# Designing an antibody Fv against an archaeal SCP2 domain protein

The target is an SCP2 domain-containing protein from an archaeon, possibly just one domain of it. The site is largely helical, with loops between the helices, and mixes hydrophobic patches with polar and charged side chains.

Target sequence: MVHELQDLNKWTEYIERLTKEFHDLPEVPPILASIEPTLFQYNLTDHPELNFWHAFNKNGIRGGMGENTEDKDFIKLIHKADFEVVRKVFSGEQNPVEATMAGIYVVEGDMAKLMACTPLLPLQVKAHEKVI

Starting design: VH: QVQLQQSDAELVKPGASVKISCKASGYPFTFFSFHWVKQKPEQGLEWIGYISLLFDKIKYNEKFKGKATLTADKSSSTAYMQLNSLTSEDSAVYFCKMSFQDYWGQGTTLTVSS VL: DIVMTQSQKFMSTSLGNRVSVTCKASQNILGALAWFQQKPGQSPKTLIYSASNRASGVPDRFTGSGSGTDFTLTINNVQSEDLAEYFCQQAYDAPYTFGGGTKLEIK

Predicted structure:
């Protein structure tokens, strides 16, 4: 079954709205002050046309479609999973730690730096809830 | 190292309710989803549901909706499962487990006897 | 619901032999499968996660293999302490269902 967001235009609109709501959450700035600049690249293994990214630093949260090649000084963490798995992580239907242990979600990069970003995970779901 | 300590065995009458606890120690409680599993002799293992403290989400196996209620107390690092309207079919060993690694509670034996 | 089938309920073997316990999923679960060992009166112990990764402290004579729908737990050089029941569980989608179990007996 194909989810309604599995469409480039709808997914792009969703990521743009989600990123704005994520950035605007009042709990975010203190967390960003406590971490190094970090780039989450999301590579959707069954739908690479839907790839997207979030970049985190003291100035906030940015996002975009495709591959981010501009933030070269950021710690890069590459998230690899099928579209539906990533969609469920963002909606809070899937715990990404459990998905990793199950073998359906992979992160490449420095795991200590990934773990430093975990306080952002519940806020990412909160941002999703503000989008619909 | 995570350790899961469950509450003691229960002997109860049909129609009663019971609340089984699962206390975690040795790691931040909020990263884990707590899963609950039922085991009856000769019938194997059944997944009851989980409570995700990371996302504040609860998921039930449809078979156990209305029978089981999952809660947690973040301040005491304790997950709970309440079983309602007990019958002899609910007599089993109940386990909590962390979904992250090999962490199972010791089990809580529930006996429902008239 | 994803049905997990362990077609052999009982298996017998001798010390030092190699045995294979099988588990079949009713749909593609990729590699999202775990194997557990349970000795009488004890909690289950995770042996294998993600189809082939040994959990911490599990002897290397236990190996997991398979993907998609067909999975195998292989026990090489069977030891007396391997007398137990073995379960698979899928971790692909809720409800996270278990296989029916395979009891290993050692002659």
């Amino acid at each position: 079954m194909v989810h309604e967001l599995q469409d480039l235009n709808k997914w792009t609109e969703y990521i743009e709205r989600l990123t704005k709501e994520f950035h605007d959450l009042p709990e975010v700035p203190p967390i960003l002050a406590s971490i190094e600049p970090t780039l989450f690249q999301y590579n959707l293994t069954d739908h690479p046309e839907l790839n997207f990214w979030h970049a985190f630093n003291k100035n906030g949260i940015r996002g975009g479609m495709g591959e981010n090649t501009e933030d070269k000084d950021f710690i890069k963490l590459i998230h690899k999973a099928d579209f539906e798995v990533v969609r469920k992580v963002f909606s809070g239907e899937q715990n990404p730690v459990e998905a990793t242990m199950a073998g359906i979600y992979v992160v490449e990069g420095d795991m200590a730096k990934l773990m430093a970003c975990t306080p952002l995970l519940p806020l990412q779901v909160k941002a999703h809830e503000k989008v619909i | 190292q995570v350790q899961l300590q469950q509450s003691d065995a229960e002997l109860v009458k049909p129609g009663a309710s019971v609340k089984i606890s699962c206390k975690a120690s040795g790691y931040p409680f909020t990263f884990f989803s707590f899963h609950w599993v039922k085991q009856k002799p000769e019938q194997g293992l059944e997944w009851i549901g989980y409570i995700s403290l990371l996302f504040d989400k609860i998921k039930y196996n449809e078979k156990f909706k209305g029978k089981a209620t999952l809660t947690a107390d973040k301040s005491s690092s304790t997950a709970y499962m309440q079983l309602n309207s007990l019958t002899s079919e609910d007599s089993a060993v109940y386990f909590c487990k962390m979904s992250f690694q090999d962490y199972w509670g010791q089990g809580t034996t529930l006996t429902v006897s008239s | 619901d994803i049905v997990m089938t362990q077609s052999q309920k009982f298996m017998s073997t001798s010390l030092g032999n190699r045995v294979s316990v099988t588990c079949k999923a009713s749909q593609n679960i990729l590699g999202a499968l775990a194997w557990f060992q349970q000795k009488p009166g004890q909690s289950p112990k995770t042996l294998i996660y993600s189809a082939s990764n040994r959990a911490s402290g599990v002897p290397d004579r236990f190996t997991g293999s398979g993907s998609g729908t067909d999975f195998t737990l292989t026990i090489n050089n069977v030891q007396s302490e391997d007398l137990a029941e073995y379960f698979c569980q899928q971790a692909y989608d809720a409800p996270y269902t278990f296989g029916g179990g395979t009891k290993l007996e050692i002659k």

Numbering is sequential along each chain rather than by an antibody scheme. Binder residues are marked VH or VL, and unmarked residues are the target's. Each trial is compared with the reference, the best design so far. All structures and effects on binding are computed, and none has been tested experimentally.

## Trial 1

Is VH S52W bad news for predicted binding?

Result: Yes, very bad news. In CDR-H2, VH S52 only grazes N95, and with tryptophan the complex cannot be modelled confidently. The large indole probably lacks room here.

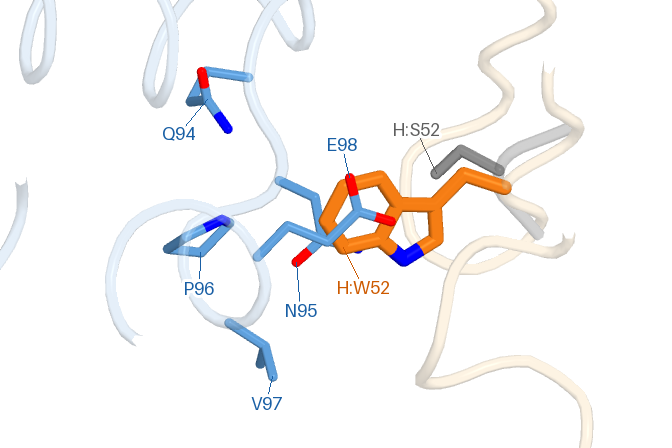
VH S52W overlaid on the reference pose near Q94 to E98, with the old side chain gray, the new one orange and target residues blue. The close-ups each come from a single predicted structure, whose polar contacts are dashed; the text goes by what most predictions agree on, which may be fewer bonds.

## Trial 2

Up, down or flat: where does VL S50G send predicted binding?

Result: Down. VL S50 in CDR-L2 hydrogen bonds to the backbone of M101 and G103, whereas glycine merely skims that stretch. Losing the hydroxyl seems to outweigh new contacts elsewhere with S91 and I104.

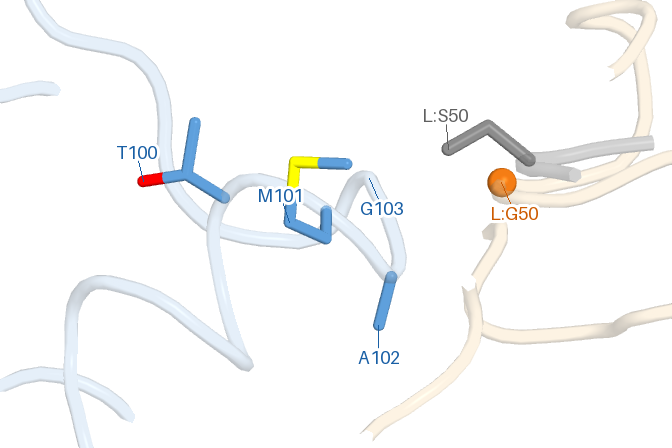
VL S50G beside T100, M101, A102 and G103.

## Trial 3

Does VH H35L/S99T favor binding or disfavor it?

Result: It is predicted to disfavor it strongly. VH H35 in CDR-H1 brushes E98, while VH S99 in CDR-H3 hydrogen bonds to it and lies against it. The variant yields no reliable bound model. Less polar surroundings may suit the carboxylate poorly, but neither mutation can be singled out.

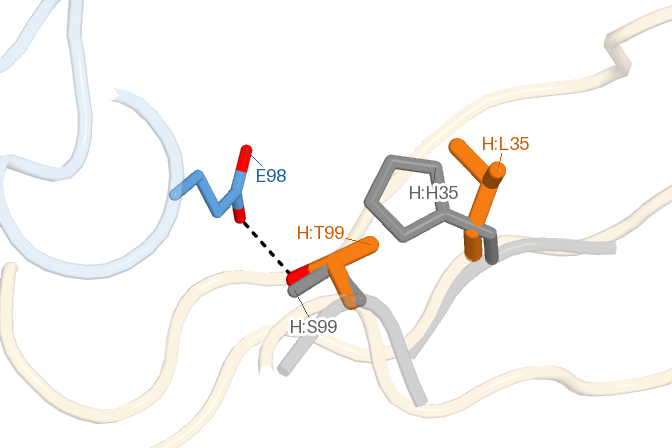
VH H35L/S99T around E98.

## Trial 4

Does VL G31T strengthen binding?

Result: No, predicted binding stays about the same. This CDR-L1 glycine lightly touches A102, and threonine adds only a glancing contact with G103, suggesting a peripheral position. The starting design remains the reference.

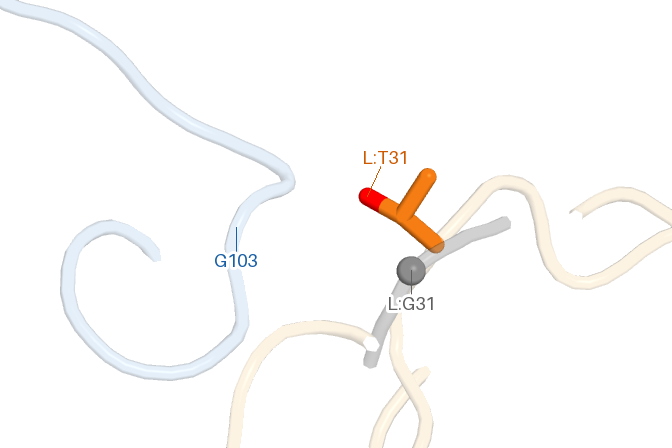
VL G31T beside G103.

## Trial 5

How does predicted affinity change with VH F100A?

Result: It rises, and the mutation is carried forward. The CDR-H3 phenylalanine makes no stable target contact, while alanine just reaches M101. VL L30 gains packing against I104, although VL S50 loses both hydrogen bonds. Removing an unused ring may let the Fv settle differently, but the contacts do not clearly explain the gain.

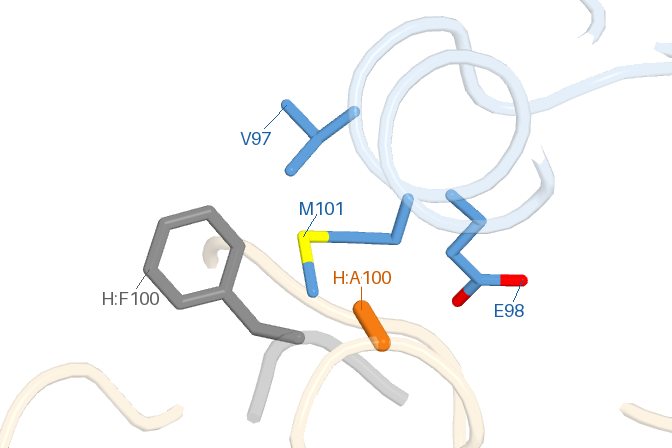
VH F100A near V97, E98 and M101.

## Trial 6

Is VH S33N positive, negative or null for predicted affinity?

Result: Positive, most likely, and it joins the reference. VH S33 in CDR-H1 hydrogen bonds to E98 alone. Asparagine bonds to both N95 and E98 and rests against each. Its longer reach and its amide, both donor and acceptor, probably suit this polar pair.

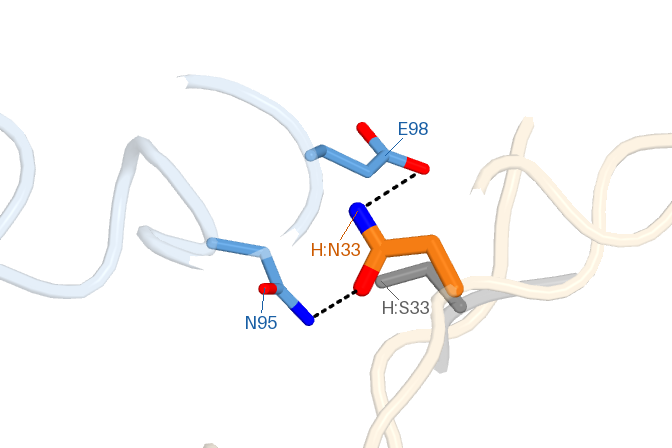
VH S33N with N95 and E98.

## Trial 7

Is VH F32Y bad news for predicted binding?

Result: No, neither good nor bad, so the reference stands. Either ring at this CDR-H1 position lies against V97, and the added hydroxyl finds no evident partner.

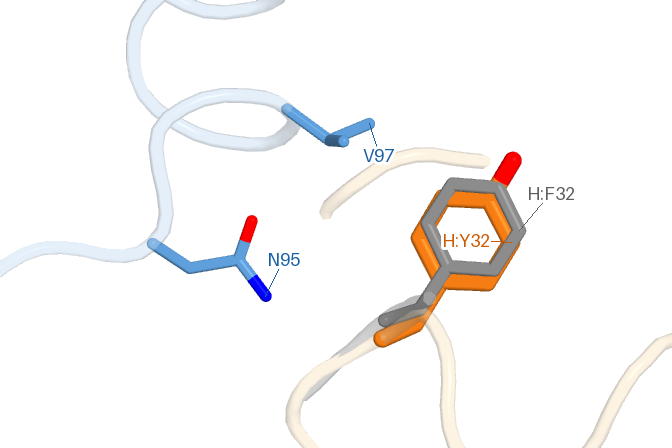
VH F32Y near N95 and V97.

## Trial 8

Up, down or flat: how does predicted binding move with VL L30G?

Result: Far down. The CDR-L1 leucine nestles against I104, whereas glycine keeps no lasting contact. The likely cost is lost hydrophobic packing, perhaps compounded by a more flexible loop.

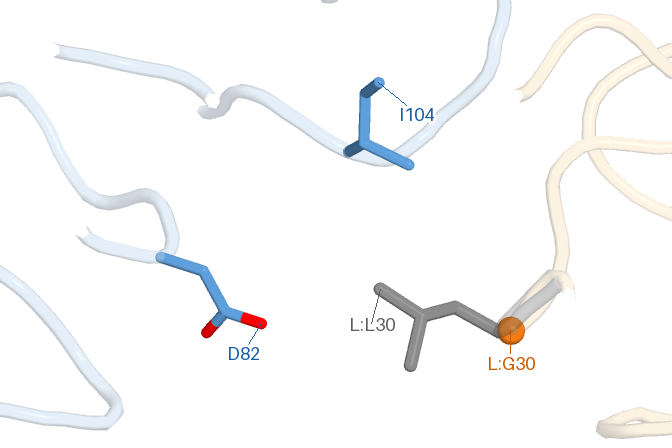
VL L30G near D82 and I104.

## Trial 9

Does VH K57Y favor binding or disfavor it?

Result: It strongly disfavors modelled binding. VH K57 in CDR-H2 lies against G92 and forms a salt bridge with E129. Tyrosine only brushes G92 and has no charge to offer the glutamate. That loss probably outweighs the contact VH F55 gains with N95.

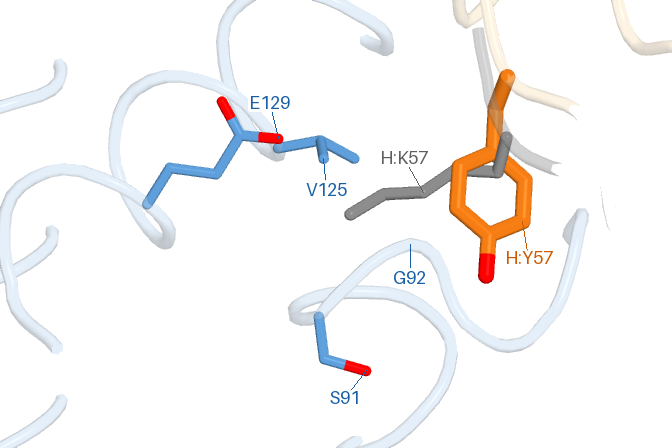
VH K57Y with S91, G92, V125 and E129.

## Trial 10

Does VH K57L/VL Y49L strengthen binding?

Result: No, predicted binding gets weaker. Neither leucine holds a target contact, so VH K57's links to G92 and E129 disappear, along with the packing of framework residue VL Y49 against M101. Hydrogen bonds from VH F31 to N95 and VH Y50 to E93 also go, though VH K59 gains one to E93. This trial cannot apportion the loss.

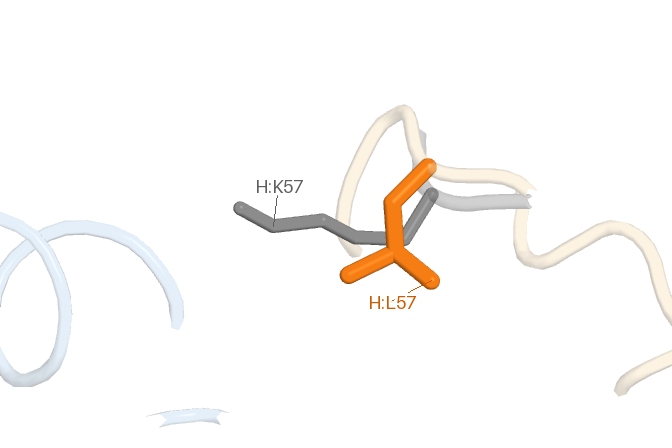
VH K57L in the double mutant, with the reference overlaid on the new pose.

## Trial 11

What happens to predicted affinity with VH F55W?

Result: It falls sharply. VH F55 in CDR-H2 sits against G92, P96, L121, P122 and V125. Tryptophan trades L121 and P122 for the polar Q94 and N95, and VH Y50 loses its bond to the E93 backbone. The larger ring appears to fit this hydrophobic patch poorly.

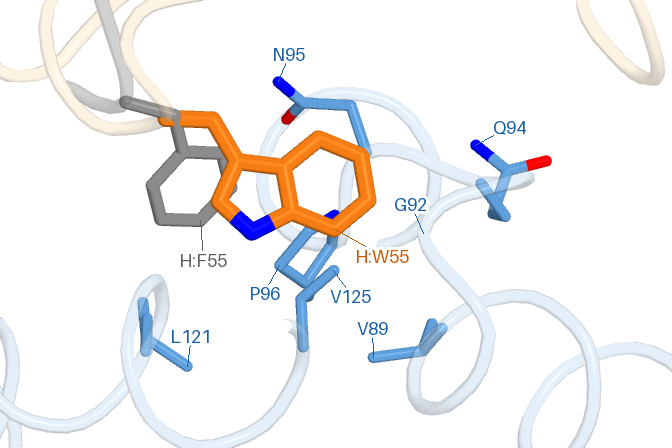
VH F55W near Q94, N95, P96, L121 and V125, with the reference overlaid on the new pose.

## Trial 12

Is VH K57L alone positive, negative or null for predicted affinity?

Result: Negative, most likely. The G92 contact and E129 salt bridge vanish again, as do the VH F31 and VH Y50 hydrogen bonds. New packing elsewhere against E98, M101 and T118 does not compensate. Both uncharged replacements fare worse than lysine, suggesting that its charge matters.

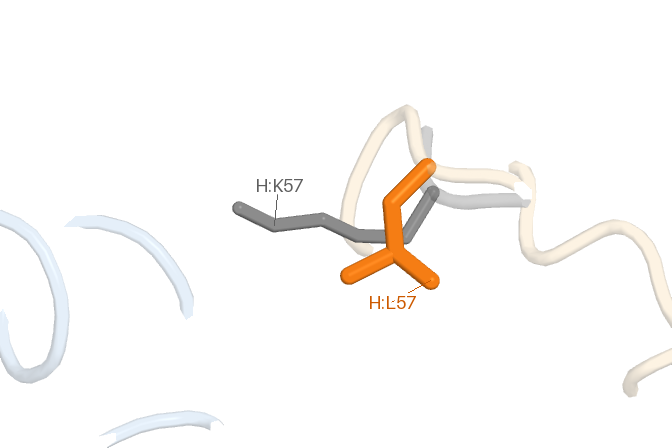
VH K57L, with the reference overlaid on the new pose.

## Trial 13

Is VH F31L/F34M bad news for predicted binding?

Result: No, it's good news, and both CDR-H1 mutations enter the reference. VH L31 keeps the backbone hydrogen bond to N95 and the packing against T118, but gives up M115. Neither VH F34 nor VH M34 consistently touches the target. These contacts do not explain the gain, and neither mutation can be credited alone.

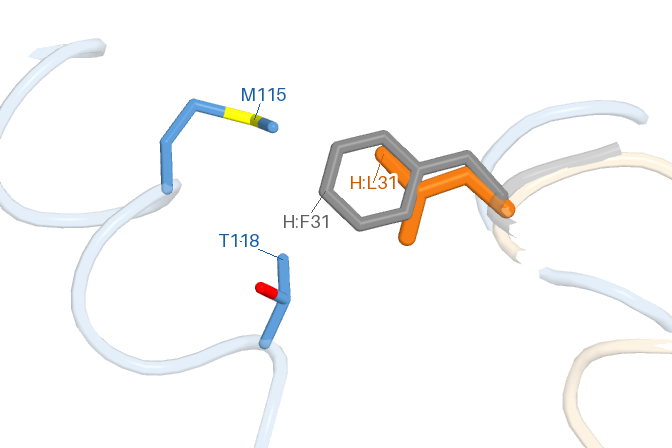
VH F31L beside M115 and T118.

## Trial 14

Up, down or flat: how does VH F55Y/S99L affect predicted binding?

Result: Flat, and the pair is not kept. Tyrosine preserves the phenylalanine's contacts, leucine lies against E98 as serine does, and VH A100 gains contact with A102. This tolerance for a larger residue hints that VH H35L is the costlier mutation in trial 3, although the background and the replacement for serine differ.

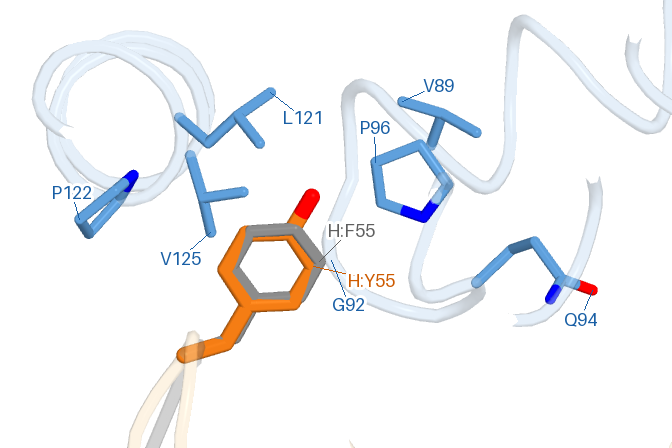
VH F55Y among G92, P96, L121, P122 and V125.

## Trial 15

Does VL Y49F favor binding or disfavor it?

Result: Neither, it seems from the prediction, and the reference is unchanged. Both rings only graze M101, so the hydroxyl appears dispensable.

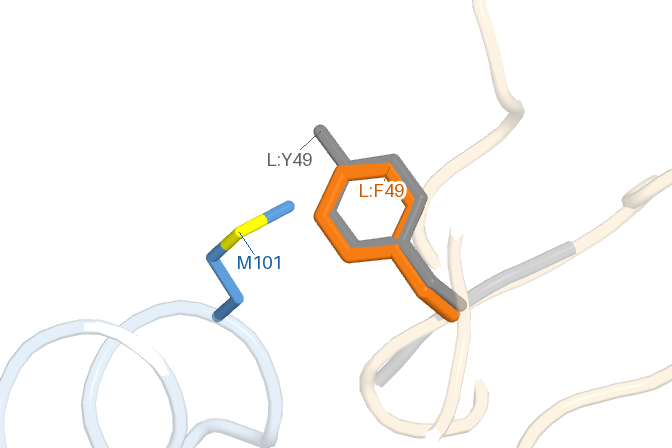
VL Y49F beside M101.

## What does this target want from a binder?

The best design carries VH F31L/S33N/F34M/F100A. It is predicted to bind far better than the starting design, and its interface is modelled with confidence.

Final design: VH: QVQLQQSDAELVKPGASVKISCKASGYPFTLFNMHWVKQKPEQGLEWIGYISLLFDKIKYNEKFKGKATLTADKSSSTAYMQLNSLTSEDSAVYFCKMSAQDYWGQGTTLTVSS VL: DIVMTQSQKFMSTSLGNRVSVTCKASQNILGALAWFQQKPGQSPKTLIYSASNRASGVPDRFTGSGSGTDFTLTINNVQSEDLAEYFCQQAYDAPYTFGGGTKLEIK

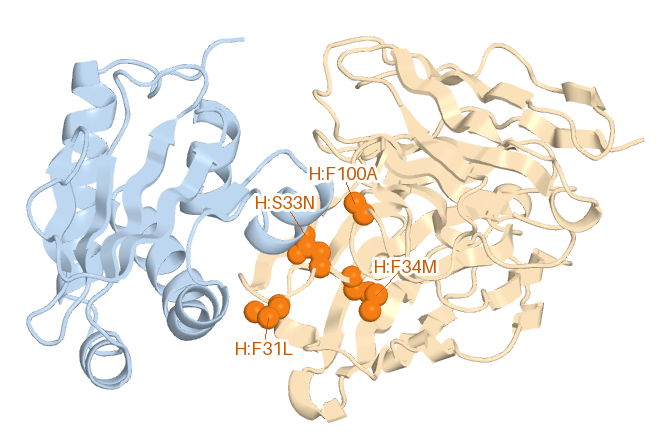
The final complex, with the target pale blue, the binder pale orange and the changed side chains as orange spheres.

The predictions favor polar partners for N95 and E98. VH N33 hydrogen bonds to both, supported by VH H35 at E98 and the VH L31 backbone at N95. They also favor a phenylalanine-sized ring at VH 55 against P96, L121, P122 and V125, a hydrophobic side chain at VL 30 against I104, and a positive charge at VH 57 for E129. Small alanine is preferred to phenylalanine at VH 100.

A hydroxyl suits VL 50, where serine bonds to the backbone of M101, A102 and G103 in the final model. VL D93 forms a salt bridge with K88, though no trial tests it.

The predictions argue against tryptophan at VH 52 or VH 55, glycine at VL 30 or VL 50, uncharged replacements for VH K57, and the VH H35L/S99T pair beside E98.